# Side-chain swaps in a nanobody against an Auraticoccus PE domain-containing protein

The target is a PE domain-containing protein from Auraticoccus.

Target sequence: MTDPSNITVDPGAIRDFARFLDAQGRRLERIRARMSESERRRPDFGAHPSAAAAERQHARAVSSAVEASTRLAVRHEELVAGTEELAKQYADLSELNRAASDEITAVMEQGAERA

Starting nanobody, numbered sequentially along the chain: QVQLQESGGGLVQAGGSLRLSCAASGSISRIYRAGWYRQAPGKEREFVAGILRYGVTKYADSVKGRFTISRDNAKNTVYLQMNSLKPEDTAVYYCAVSTRGGGLDFPGLEEDYSYWGQGTQVTVSS

In silico complex, binder last:
Amino acid sequence: MTDPSNITVDPGAIRDFARFLDAQGRRLERIRARMSESERRRPDFGAHPSAAAAERQHARAVSSAVEASTRLAVRHEELVAGTEELAKQYADLSELNRAASDEITAVMEQGAERA
Amino acid sequence: QVQLQESGGGLVQAGGSLRLSCAASGSISRIYRAGWYRQAPGKEREFVAGILRYGVTKYADSVKGRFTISRDNAKNTVYLQMNSLKPEDTAVYYCAVSTRGGGLDFPGLEEDYSYWGQGTQVTVSS
């Protein structure tokens, strides 16, 4: 059981999470592309007296959704990039700790063999 | 450790088209945002077009409708299709990419880009 006061960060898990977030970003790109296609299309609302109002409401809703998805894409890119940078920082720290531990172990083994 | 190689520049008559390419190589984990900037003689460098990793684009007003930025993430390559070129588009065009976060302001500041190409000359004659 892990000692609660000794928390170990796994850089591989952080990197895997960044990969997951990147895949979600590509899914959001596909959704945004379909929203943009809907914005260019104009459904046939017919000649009924309320058709012009329905057309305007549809256009505003699609445009608002496209704008919101654009803001989400910017924020998501920052999240993915930040998560990947965090993984790199912890991986660098973990490598430095491993290298120092290996050096200590080598010195201890060399000393034990000299007797 | 990312090298950017720009290509596709040259001399073209007004009304013509050019396609710029920017291929990234080296130790690349991910390219996030990318963009094209340009600098005419005696002027400050200005934003032309930008693209996020997930497809969102922005354009300077002066090129909107004429230029299209795109990217191929599998090839780590960014493109700028330039149509209906005008003499005022004459400049050195620079590709820039970010391998880190670029901030919440898209396209952001020039300092937010990690790597820059050496530039490719585009000359549009009248």

All structures and binding effects described here are computed predictions, and none has been measured.

## 1. G55S/F106G

G55S/F106G ranks far worse than the starting design, which remains the template. In that design, CDR2 residue Gly55 grazes target Glu29, and CDR3 residue Phe106 rests against target Val74. Glycine at 106 removes a hydrophobic contact and may loosen the loop, but the variant cannot be placed reliably, so the cause is uncertain.

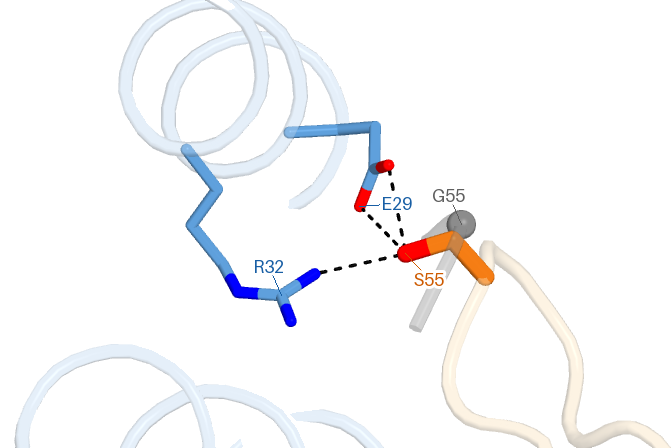
G55S near target Glu29 and Arg32, with the old side chain in gray, the new one in orange and target residues in blue. In every panel, a dashed line is a polar contact in that particular model; the text follows the consensus of the predictions, so the two can differ.

## 2. R30S/Y32F/F106Y

Predicted binding is much weaker with R30S/Y32F/F106Y, which has no dependable binding mode. In the template's CDR1, Arg30 forms salt bridges with target Asp22 and Glu84, while Tyr32 lies against target Glu77, Val80 and Ala81 and hydrogen-bonds to Glu84. Serine lacks the charge and phenylalanine the hydroxyl, so both polar links to Glu84 are probably lost. F106Y also adds a hydroxyl to the ring that meets target Val74.

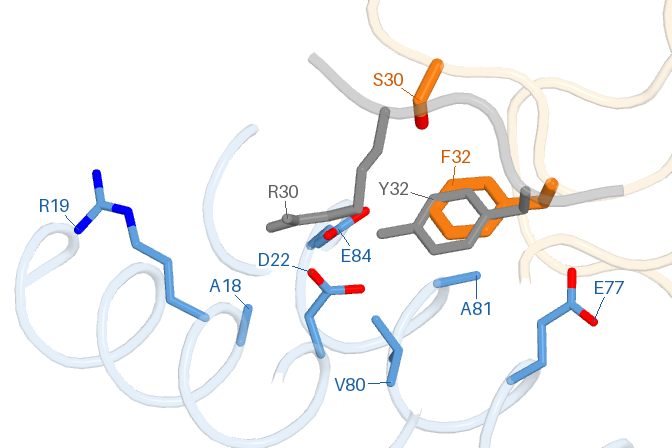
Y32F and R30S, with target residues including Asp22, Glu77, Val80 and Glu84.

## 3. R53Y/G108A

R53Y/G108A ranks better and becomes the template. CDR2 residue Arg53 forms a salt bridge with target Asp22 but also sits near the like charge of target Arg26. Tyr53 gives up both interactions and keeps the backbone hydrogen bond to target Glu77. The nanobody's Tyr54 gains a backbone hydrogen bond to Glu77 and its Val56 reaches target Val74, although its Arg33 loses a salt bridge with Glu77.

Relief of repulsion may contribute, even though the nanobody's Arg30 now approaches Arg26. Position 108 in CDR3 has no lasting target contact before or after, but alanine could stiffen the loop, so neither swap can be credited alone.

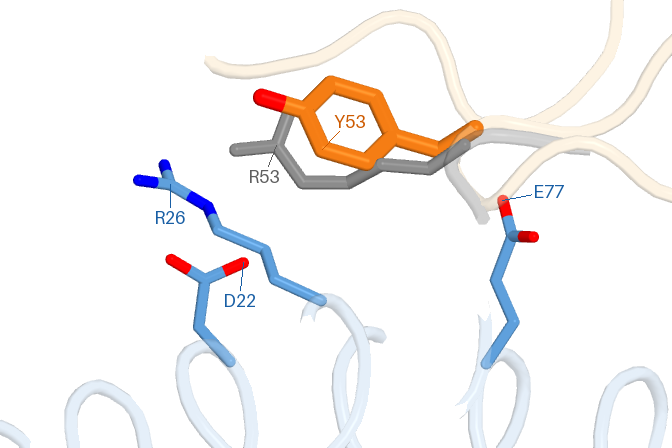
R53Y with target Asp22, Arg26 and Glu77.

## 4. G55S/G101A/G102V

With G55S/G101A/G102V, predicted affinity is essentially unchanged, and the template is retained. The hydroxyl-bearing Ser55 hydrogen-bonds to target Glu29, which glycine only grazes. In CDR3, Ala101 just reaches target Ala81 and Val102 finds no steady partner. The nanobody's Tyr54 trades its backbone hydrogen bond to target Glu77 for one to target Arg32, and its Leu104 loses one to target Glu78. Gains and losses may cancel.

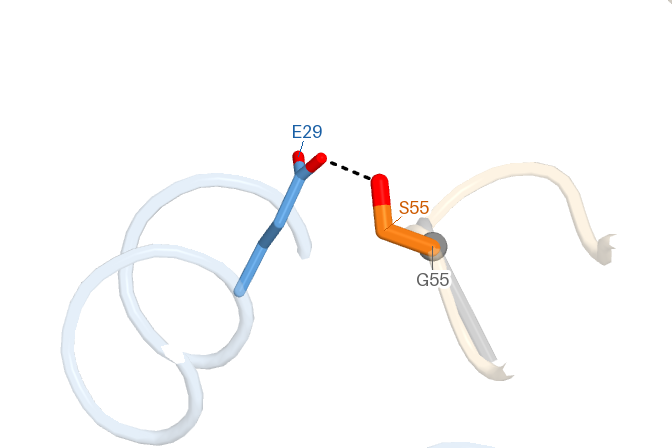
G55S beside target Glu29.

## 5. G101A/P107L

G101A/P107L ranks worse than the template. Ala101 brushes target Glu77 and Ala81, where glycine brushes Glu78 and Ala81, and CDR3 position 107 has no stable target contact as proline or leucine. In CDR2, Leu52 loses its hydrophobic contact with target Val74. The effect may be indirect, since replacing either glycine or proline changes the shapes a loop can adopt.

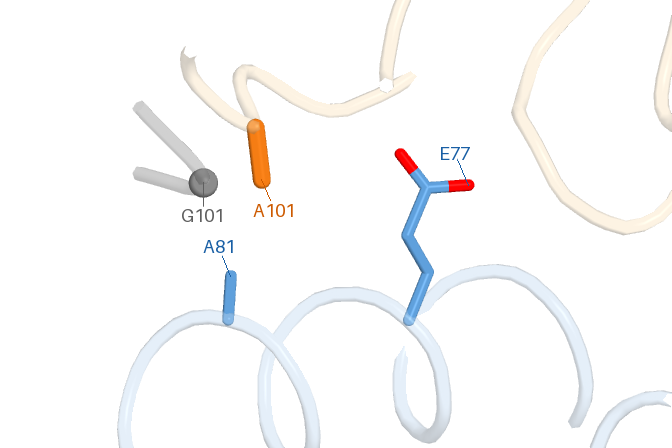
G101A with target Glu77 and Ala81.

## 6. Y53R/G55S/S114D

Predicted affinity falls sharply with Y53R/G55S/S114D. The restored Arg53 regains its salt bridge with target Asp22 and lies against target Glu77 and Val80. However, the nanobody's Tyr54 loses its packing and backbone hydrogen bond with Glu77, and its Val56 leaves target Val74. Ser55 only skims target Glu29, and CDR3 position 114 has no steady contact with either side chain. An added salt bridge evidently need not compensate for a shifted CDR2.

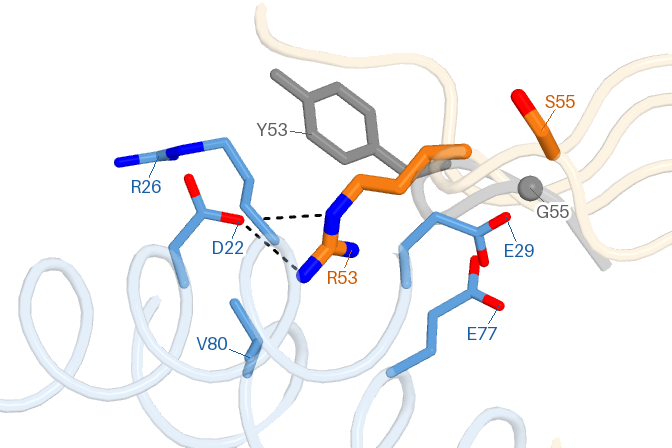
Y53R and G55S with target Asp22, Arg26, Glu29, Glu77 and Val80.

## 7. R30Y/L52Y/Y53P

R30Y/L52Y/Y53P ranks far below the template, and its position on the target is unresolved. Tyrosine at 30 cannot reproduce arginine's salt bridges with target Asp22 and Glu84. Tyr52 brings a larger ring to where leucine meets target Val74, and proline at 53 constrains the backbone at the template's hydrogen bond to target Glu77. Any of these could be responsible.

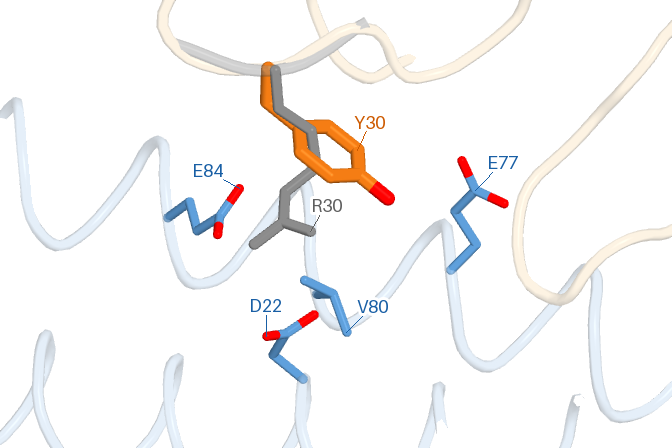
R30Y with target Asp22, Glu77, Val80 and Glu84, the variant overlaid on the template's pose.

## 8. L52V/G55K/D105G

For L52V/G55K/D105G, predicted binding is far weaker and no trustworthy placement emerges. Valine is shorter than Leu52 and may not reach target Val74. Lysine at 55 could pair with target Glu29, but it would also bring bulk and positive charge near target Arg32. CDR3 residue Asp105 contacts Val74 only marginally, so glycine there might act through loop flexibility.

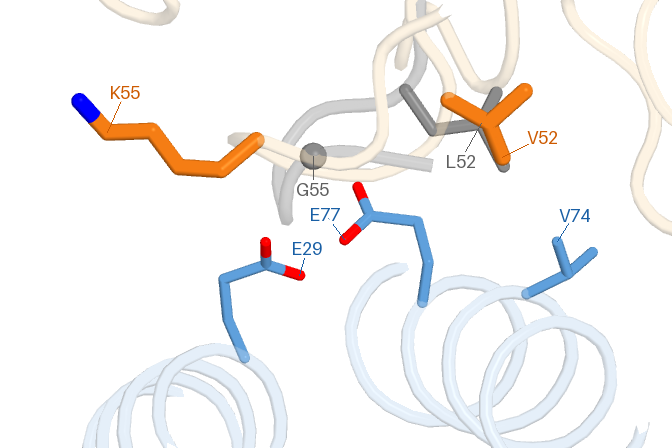
G55K and L52V with target Glu29, Val74 and Glu77.

## 9. R30E/Y54F/G103L

R30E/Y54F/G103L causes a large fall in predicted affinity, leaving the complex poorly defined. Glutamate at 30 would face the acidic target residues Asp22 and Glu84, turning attraction into repulsion. The template's Tyr54 nestles among target Gly25, Arg26, Glu77 and Val80 and hydrogen-bonds to Asp22; phenylalanine keeps the ring but lacks the hydroxyl. Leu103 adds bulk where CDR3 passes target Glu78.

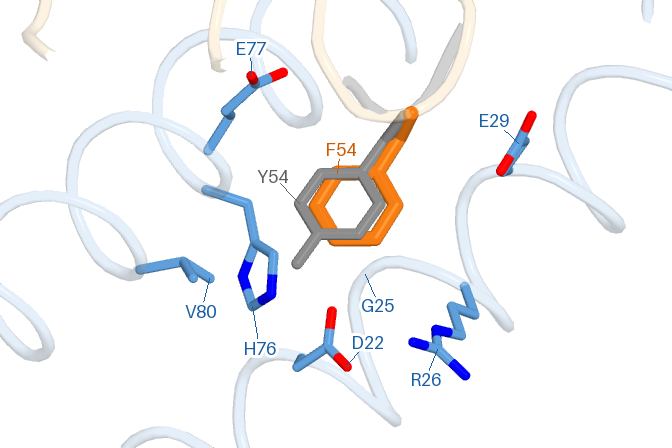
Y54F superposed on the template's pose, with target residues including Asp22, Gly25, Arg26 and Glu77.

## 10. L52H/Y53S/G103A

The L52H/Y53S/G103A variant ranks much worse and does not dock convincingly. Histidine is a more polar partner than leucine for target Val74. Serine at 53 could in principle keep the backbone hydrogen bond to target Glu77, but it removes the ring, while Ala103 restricts the backbone beside target Glu78. Their separate effects are unknown.

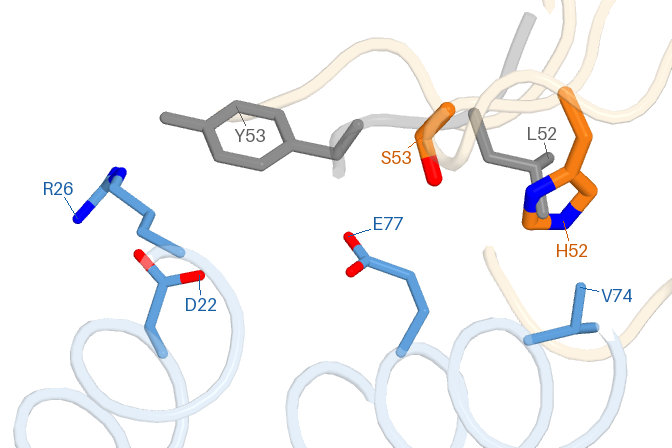
Y53S and L52H with target Asp22, Arg26, Val74 and Glu77.

## 11. G55S/G101A

Predicted binding is weaker with G55S/G101A. Ser55 again hydrogen-bonds to target Glu29, and Ala101 now presses against target Glu77. Meanwhile, the nanobody's Tyr54 loses its backbone hydrogen bond to Glu77, Leu104 loses its packing there, and Val56 leaves target Val74. The new methyl group may displace better contacts. Variant 4 differs only by G102V and holds level, so the cost depends on the surrounding loop.

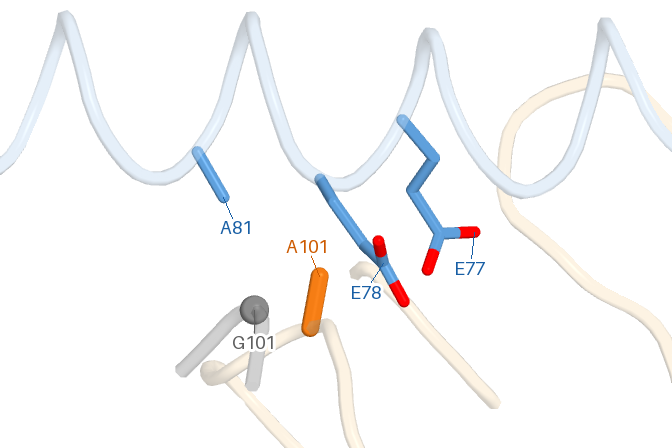
G101A with target Glu77, Glu78 and Ala81.

## 12. G101A/G103P

G101A/G103P lowers predicted affinity substantially. Ala101 settles against target Ala81, and Pro103, like the glycine it replaces, makes only slight contact with target Glu78. The nanobody's Val56 again loses target Val74. These small changes do not explain so large a fall, though proline may strain this glycine-rich stretch of CDR3.

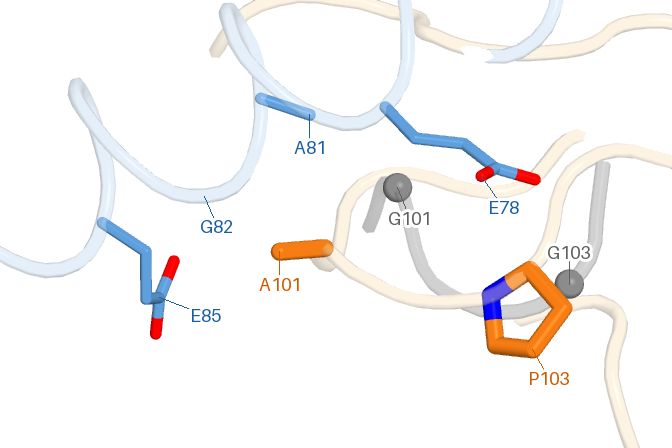
G101A and G103P with target Glu78, Ala81, Gly82 and Glu85.

## 13. G55S/P107L/S114D

Predicted affinity rises with G55S/P107L/S114D, which becomes the new template. Ser55 fits against target Glu29 and hydrogen-bonds to it, while positions 107 and 114 still have no lasting target contact. The nanobody's Leu52 and Tyr53 gain packing with target Glu77, Tyr54 adds a backbone hydrogen bond to target Arg32, and Arg30 is no longer close to target Arg26. In exchange, Tyr54 loses packing with target Asp22, and Leu104 with Glu77.

A better-seated CDR2 is a plausible explanation, but each swap also appears in a variant that ranks worse, so the gain belongs to the combination. Variant 6 shares G55S and S114D, but has Arg53 and Pro107.

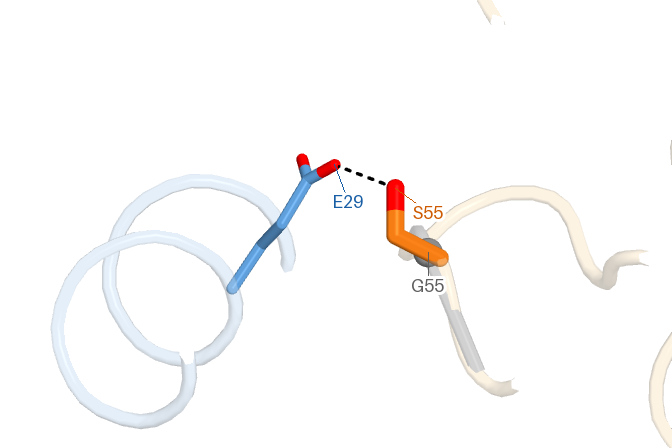
G55S with target Glu29.

## 14. R30L/Y32R/Y54F

R30L/Y32R/Y54F ranks far worse than the new template and yields no reliable complex. Leucine at 30 cannot form salt bridges with target Asp22 and Glu84. Arginine at 32 might suit the nearby acids, but it removes the ring lying over target Val80 and Ala81. Phe54 again lacks the hydroxyl, so this variant probably loses both polar links to Asp22.

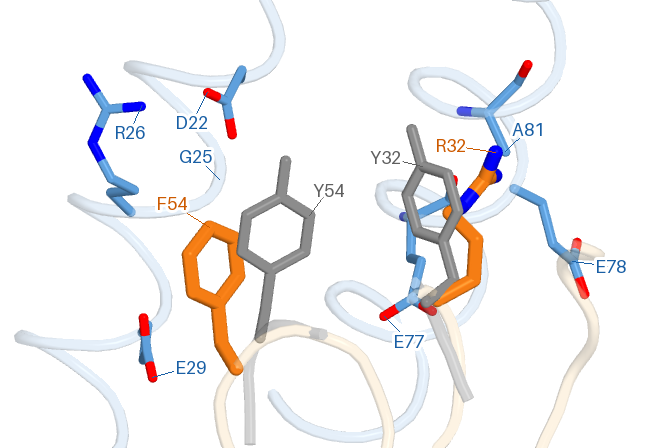
Y54F and Y32R placed on the template's pose, with target residues including Asp22, Arg26, Glu77 and Ala81.

## 15. L52G/Y54W/L104F

With L52G/Y54W/L104F, predicted binding weakens greatly and the orientation is uncertain. Gly52 has no side chain to cover target Val74 and Glu77. Tryptophan may be too large for the space Tyr54 fills beside target Gly25, and it lacks the hydroxyl for target Asp22. Phe104 enlarges a CDR3 residue that only brushes Val74.

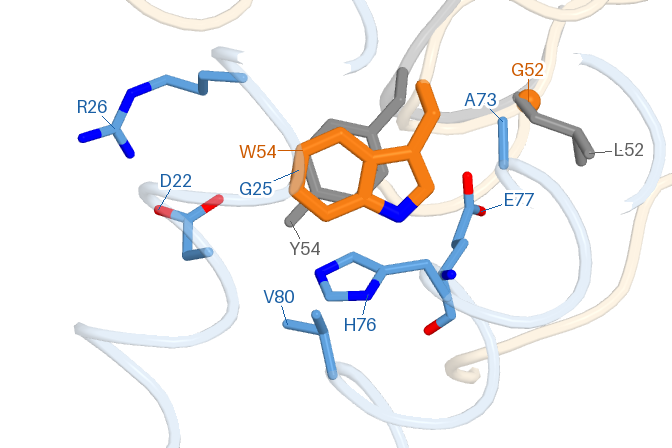
Y54W and L52G overlaid on the template's pose, with target residues including Asp22, Gly25, Ala73 and Glu77.

## The final design and what the target favors

Variant 13 is the best overall. It carries R53Y/G55S/P107L/G108A/S114D and ranks far better than the starting design, with a moderately confident predicted interface.

Final sequence: QVQLQESGGGLVQAGGSLRLSCAASGSISRIYRAGWYRQAPGKEREFVAGILYYSVTKYADSVKGRFTISRDNAKNTVYLQMNSLKPEDTAVYYCAVSTRGGGLDFLALEEDYDYWGQGTQVTVSS

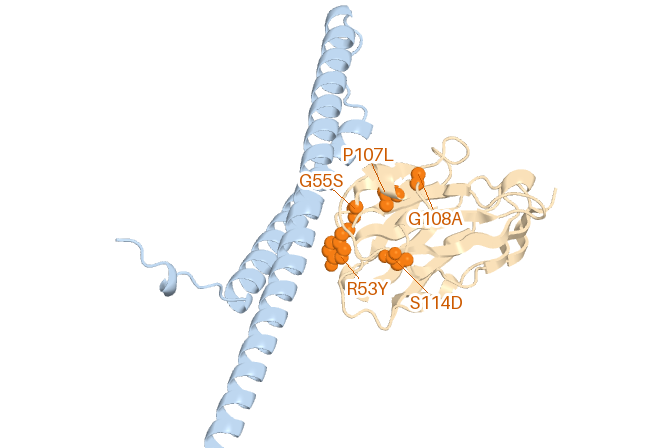
The final complex, with the target in pale blue, the nanobody in pale orange and side chains that differ from the start as orange spheres.

The predictions favor a nanobody that meets this helical, largely acidic surface with both polar and nonpolar groups. In CDR1, that means a positive Arg30 between target Asp22 and Glu84, and Tyr32 with its ring over Val80 and Ala81 and a hydrogen bond to Glu84. CDR2 supplies aliphatic Leu52 and Val56 at target Val74, a neutral Tyr53 against Glu77, and Tyr54 fitted beside Gly25 and bonded to Asp22. A small, polar Ser55 suits target Glu29, though it helps only in one of the combinations tried. In CDR3, Gly102 and Gly103 offer backbone hydrogen bonds to target Glu77 and Glu78.

The predictions disfavor arginine at 53 and replacement of nanobody Arg30, Tyr32, Leu52, Tyr54 or Gly103, and no variant with Ala101 improves on its template. Because every variant combines swaps, these preferences are inferences from patterns across variants.